# Nanobody variants against a TrpR-like protein

The target is the TrpR-like protein YerC/YecD from the Microgenomates group.

Target sequence: MSENFPDTKDKQLIKALASLKTPAEVQAFLRDIFTISEIKEAANRFEMARLLWSTKKSYLEIAAATKASATTVTRVADWLFKKGGSGYQVALKRLFPSKKS

Starting nanobody, numbered sequentially along the chain: QVQLVETGGGLVQAGGSLRLSCATSGFTFDRVGDGWYRQAPGKERELVASILSKGVIIYADSVKGRFTISRDNAKNTISLEMNSLKPDDTAVYYCNIKLLENRGEDNWGQGTQVTVSS

All structures and binding outcomes here came from computational prediction, not from experiment.

## 1. K54→Y, R103→I

In the binder's CDR2, K54 hydrogen-bonded to target K82 and S86. In CDR3, R103 lay against target L52, K56 and F81 and bonded to the backbone of T55 and K57. Replacing both was predicted to destabilize the complex, and no reliable pose emerged. Isoleucine cannot donate arginine's side-chain hydrogen bonds, one possible cause.

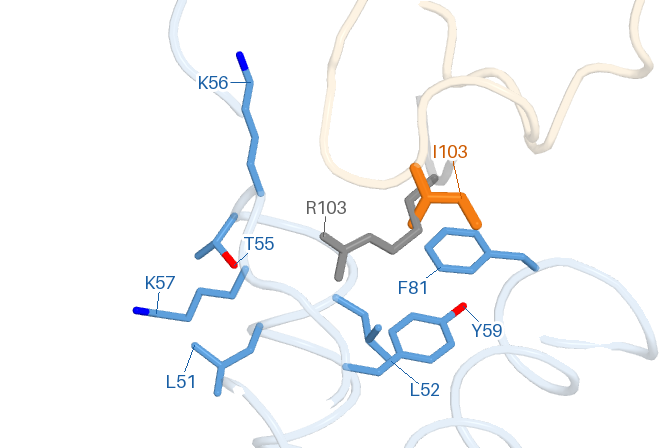
R103→I near target T55, K57 and F81, with the old side chain gray, the new one orange and target residues blue. Each close-up shows one of several predicted models, with close polar atoms joined by dashes; some don't hold up in repeat predictions, and the text doesn't count them.

## 2. S50→D, L52→I, E105→M

Binder S50 grazed target K93, binder L52 rested on target S86, Q89, V90 and K93, and binder E105 formed a salt bridge with target K56. These edits were expected to hurt. The binder could not be placed confidently, leaving the cause unresolved.

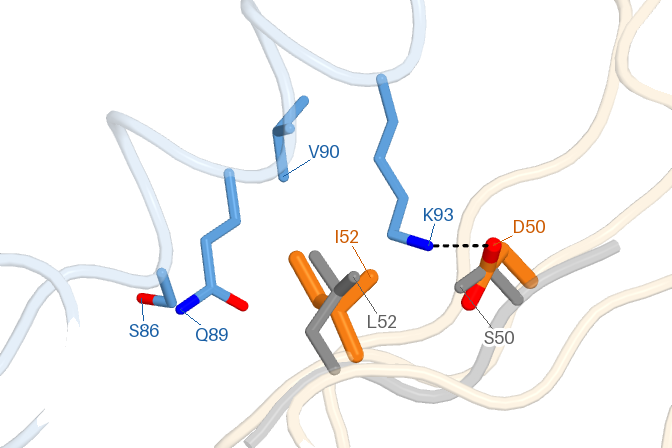
L52→I and S50→D near target Q89, V90 and K93.

## 3. K98→F, L100→K

In CDR3, K98 touched target W53, and L100 touched target F81 and K82. Predicted stability was essentially unchanged, so the starting design remained the running best. Binder F98 reached both aromatic rings, while binder K100 kept only F81, perhaps an even trade.

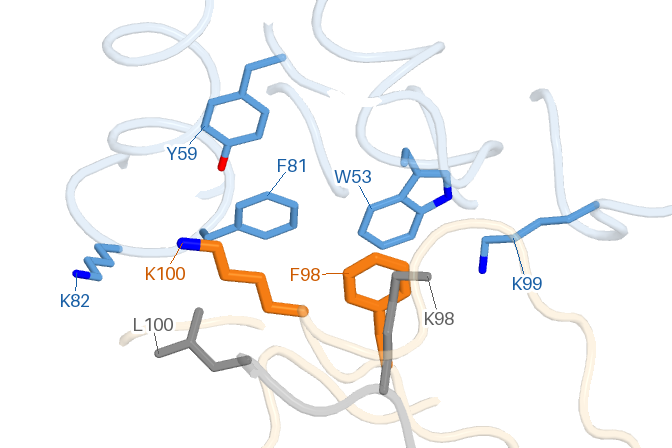
L100→K and K98→F near target W53, F81 and K82.

## 4. D30→G, G33→E, K98→R

D30 and G33 in CDR1 had no lasting target contact, while K98 lay on target W53. This variant was predicted to stabilize the complex and became the running best. Binder E33 bonded to target Q89 and formed a salt bridge with K93. Binder R98 kept the W53 packing and added a backbone hydrogen bond there, while G30 stayed clear. Either new polar anchor could have contributed.

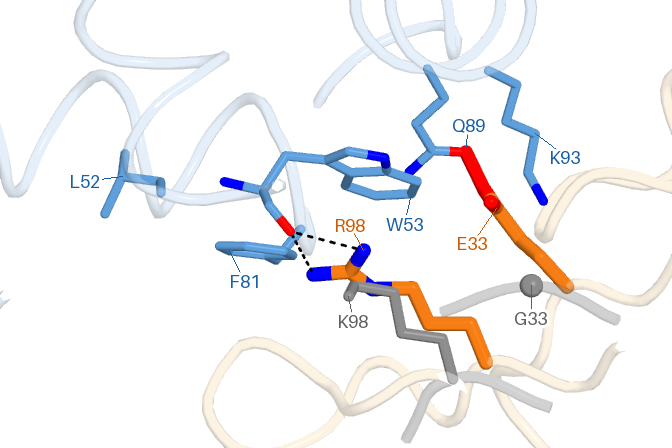
K98→R and G33→E near target W53, Q89 and K93.

## 5. G30→D, R31→I, R98→K

In the running best, G30 was free, R31 bonded to target F81's backbone and touched K82, and R98 held target W53. The combination was expected to hurt. Binder D30 and I31 made no stable contact, and K98 lost the W53 hydrogen bond and sat near the like charge of target K99. The lost bonds and repulsion plausibly added up.

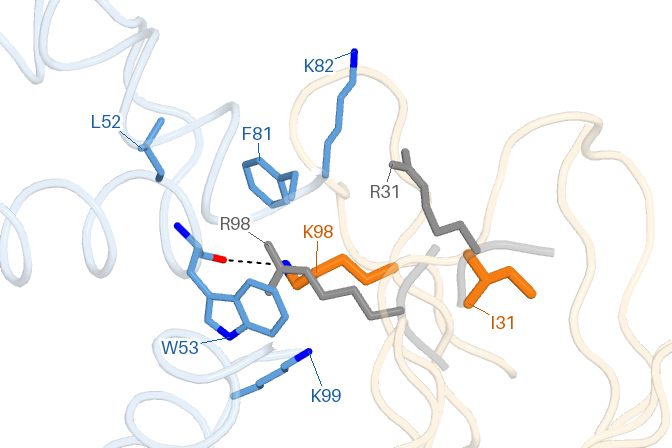
R98→K and R31→I near target W53, F81 and K99.

## 6. S50→Y, Y59→F, L100→Q

Binder S50 rested on target K93, binder Y59 brushed target R94, and binder L100 lay on target F81. A large destabilization was predicted, with no trustworthy pose. Tyrosine may have crowded the space that serine occupied, though the other edits could also have been responsible.

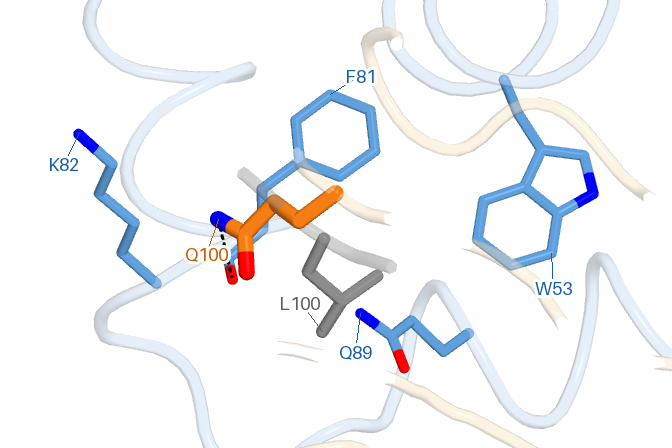
L100→Q near target W53, F81 and K82.

## 7. N96→R, D106→S

In CDR3, N96 only just reached target K93, and D106 hydrogen-bonded to target S98. Changing both was expected to hurt, and the binding geometry was uncertain. The edits added a positive charge and removed a negative one, probably a poor match for this lysine-rich surface.

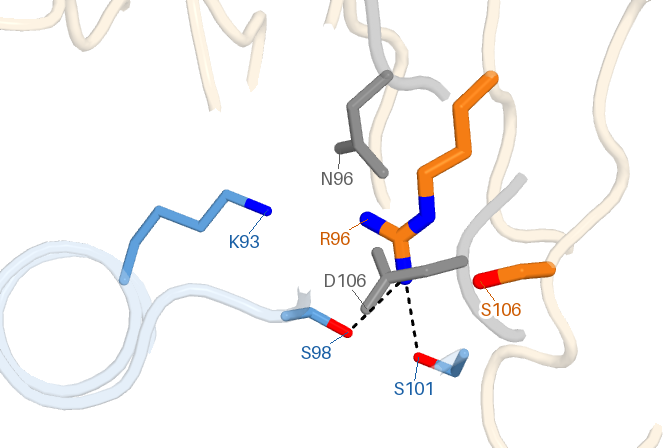
N96→R and D106→S near target K93 and S98.

## 8. R31→H, K54→S

Binder R31 engaged target F81 and K82, while binder K54 now only skimmed target K82, K83, G84 and S86. The variant was predicted to be about neutral and was not kept. H31 lost contact and S54 scarcely met target S86, but framework E44 gained a salt bridge to target K100. Neither original side chain appeared essential.

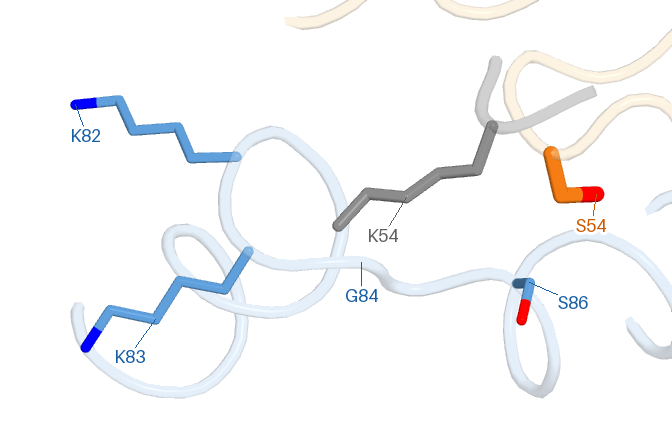
K54→S near target K82, K83, G84 and S86.

## 9. E33→Y, R103→Y, E105→M

Binder E33 held target Q89 and K93, R103 bonded to the backbone of target L52, T55 and K57, and E105 grazed target K56. The prediction was a less stable complex. Binder Y33 lay on target W53 and K93, and M105 on K56, but Y103 only brushed target K56 and Y59. The added packing apparently could not replace the lost hydrogen bonds.

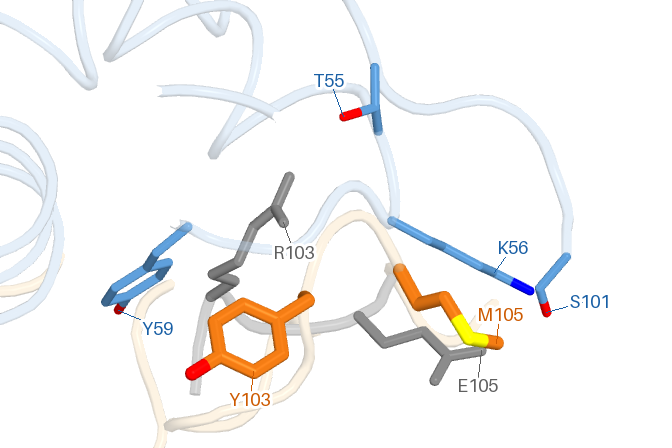
R103→Y and E105→M near target T55, K56 and Y59, with the earlier binder superposed on the variant's pose.

## 10. K54→F, R98→Q, L100→F

Binder K54 lightly touched the target around K82 and S86, R98 bonded to target W53, and L100 met target F81. These edits were expected to hurt badly, and no dependable pose was found. Losing arginine's reach or adding bulky rings could each have mattered.

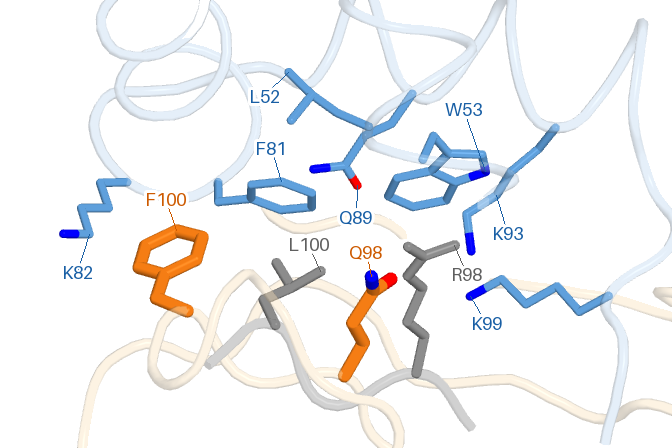
R98→Q and L100→F near target W53 and F81.

## 11. L52→T, Y59→H

In CDR2, L52 covered target S86, V90 and K93, while Y59 was marginally in touch with target R94. The pair was predicted to destabilize the complex severely, and its placement was unreliable. Threonine, like the earlier isoleucine, branches close to the backbone and may fit this patch less well than leucine.

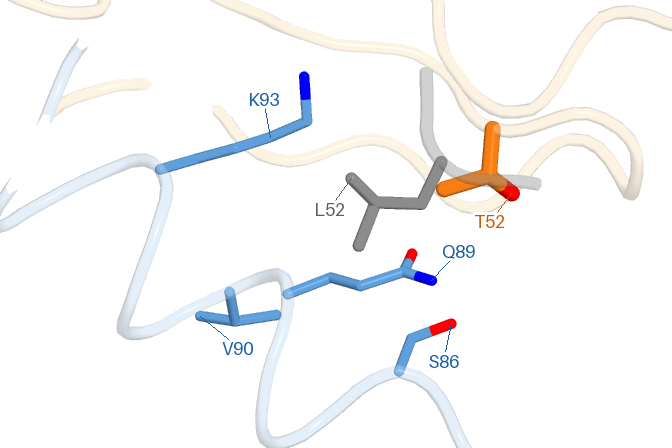
L52→T near target Q89, V90 and K93, with the variant superposed on the earlier design's pose.

## 12. R98→K, L100→K, D106→Y

These CDR3 residues contacted target W53, F81 and S98, respectively. Together the edits were expected to hurt. Both new lysines preserved the old contacts, including the W53 hydrogen bond, but Y106 gave up target S98 and only grazed W53, K93 and K99. That makes the loss of the aspartate a likely contributor.

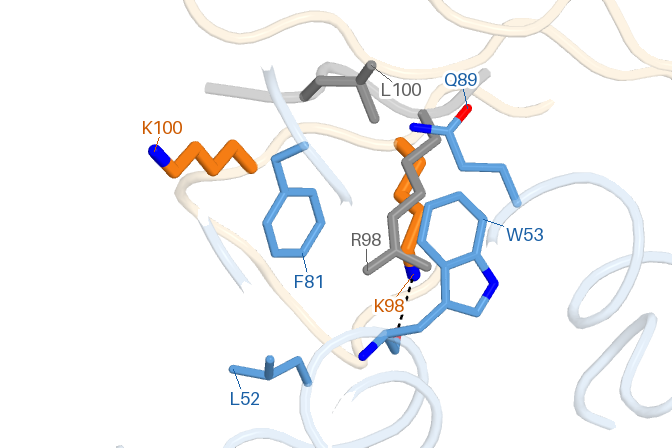
R98→K and L100→K near target W53 and F81.

## 13. E33→T, N102→I

Binder E33 bonded to target Q89 and paired with K93, whereas N102 in CDR3 had no persistent contact. This variant was predicted to stabilize the complex greatly and became the running best. T33 simply packed on target K93, and I102 remained free. Binder N96 gained a hydrogen bond to K93, and framework Y37 one to its backbone. The smaller threonine may have let these neighbors settle around the lysine, though an indirect effect of I102 cannot be excluded.

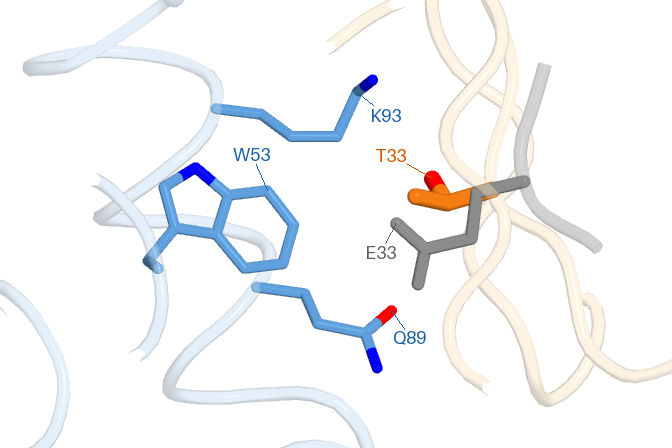
E33→T near target W53, Q89 and K93.

## 14. S50→N, R103→P

Binder S50 touched target K93. R103 bonded to the backbone of target L52, T55 and K57 and packed against L52, K56 and F81. The edits were expected to hurt substantially. N50 gained a hydrogen bond to target K93, but P103 hardly reached target L52 and K56. Losing arginine's network probably outweighed the gain, and proline may also have strained the loop.

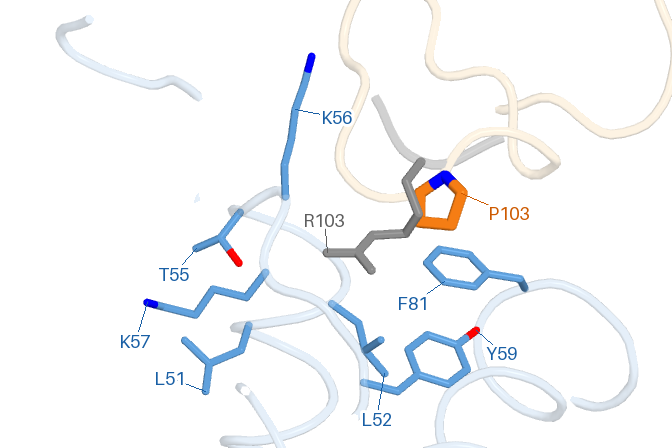
R103→P near target L52, T55, K57 and F81.

## 15. S50→E, I58→L, D106→G

Binder S50 met target K93, I58 met target V90, and D106 bonded to target S98. A much less stable complex was predicted. E50 formed a salt bridge with target K93, and L58 touched both V90 and K93, but G106 lost contact. Binder R31 and T33 also let go, suggesting that the new interactions came at the expense of the wider fit.

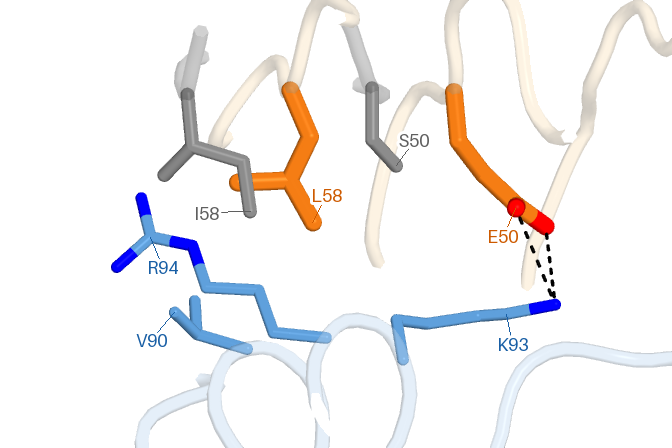
I58→L and S50→E near target V90, K93 and R94.

## 16. N96→Y, R103→L

Binder N96 hydrogen-bonded to target K93, and R103 gripped the target backbone at L52, T55 and K57. Replacing them was expected to do considerable harm. Y96 merely packed on target K93, and L103 on target Y59. Hydrophobic contact seemed a poor substitute for these directional bonds.

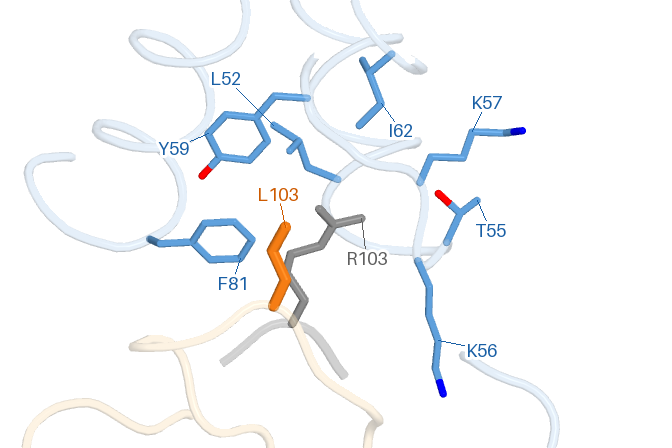
R103→L near target T55, K57 and Y59.

## 17. R31→F, V32→M

In CDR1, R31 bonded to target F81's backbone and touched K82, while V32 had no consistent contact. The variant was predicted to stabilize the complex and became the running best. F31 packed on target F81, M32 stayed clear, and binder G104 gained a backbone hydrogen bond with target W53. Aromatic packing may explain the gain, although F31 was not tried alone.

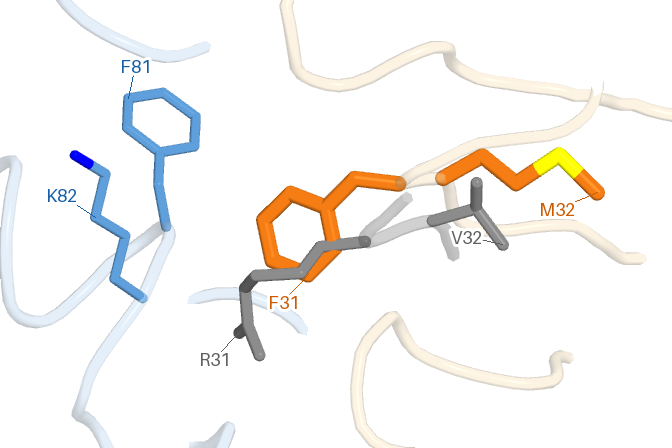
R31→F and V32→M near target F81 and K82.

## What this target wants

The best design overall was variant 17, carrying D30→G, R31→F, V32→M, G33→T, K98→R and N102→I. Its interface was modelled confidently, and the complex was predicted to be far more stable than the starting one.

Final sequence: QVQLVETGGGLVQAGGSLRLSCATSGFTFGFMTDGWYRQAPGKERELVASILSKGVIIYADSVKGRFTISRDNAKNTISLEMNSLKPDDTAVYYCNIRLLEIRGEDNWGQGTQVTVSS

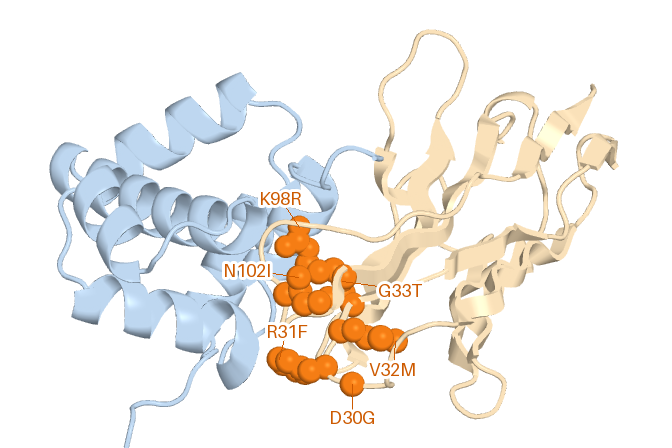
The final complex, with the target pale blue, the binder pale orange and the side chains that differ from the start as orange spheres.

The predictions favor arginines at binder positions 98 and 103, whose long side chains can pack while donating hydrogen bonds to the target backbone at W53 and at L52, T55 and K57, respectively. They also favor nonpolar cover for target F81, supplied by binder F31 and L100.

Around target K93, they favor compact polar side chains at binder 33, 50 and 96, supported by framework Y37. Binder L52 and I58 covered target V90, binder S53 bonded to target Q89, and binder D106 and W108 held the tail around target S98.

The predictions argue against replacing binder R103, D106, S50, N96 or L52, and against aromatic rings at binder 54. Every such variant fared worse, although each included other edits. A new salt bridge to target K93 did not guarantee a predicted gain, and the best design had none there.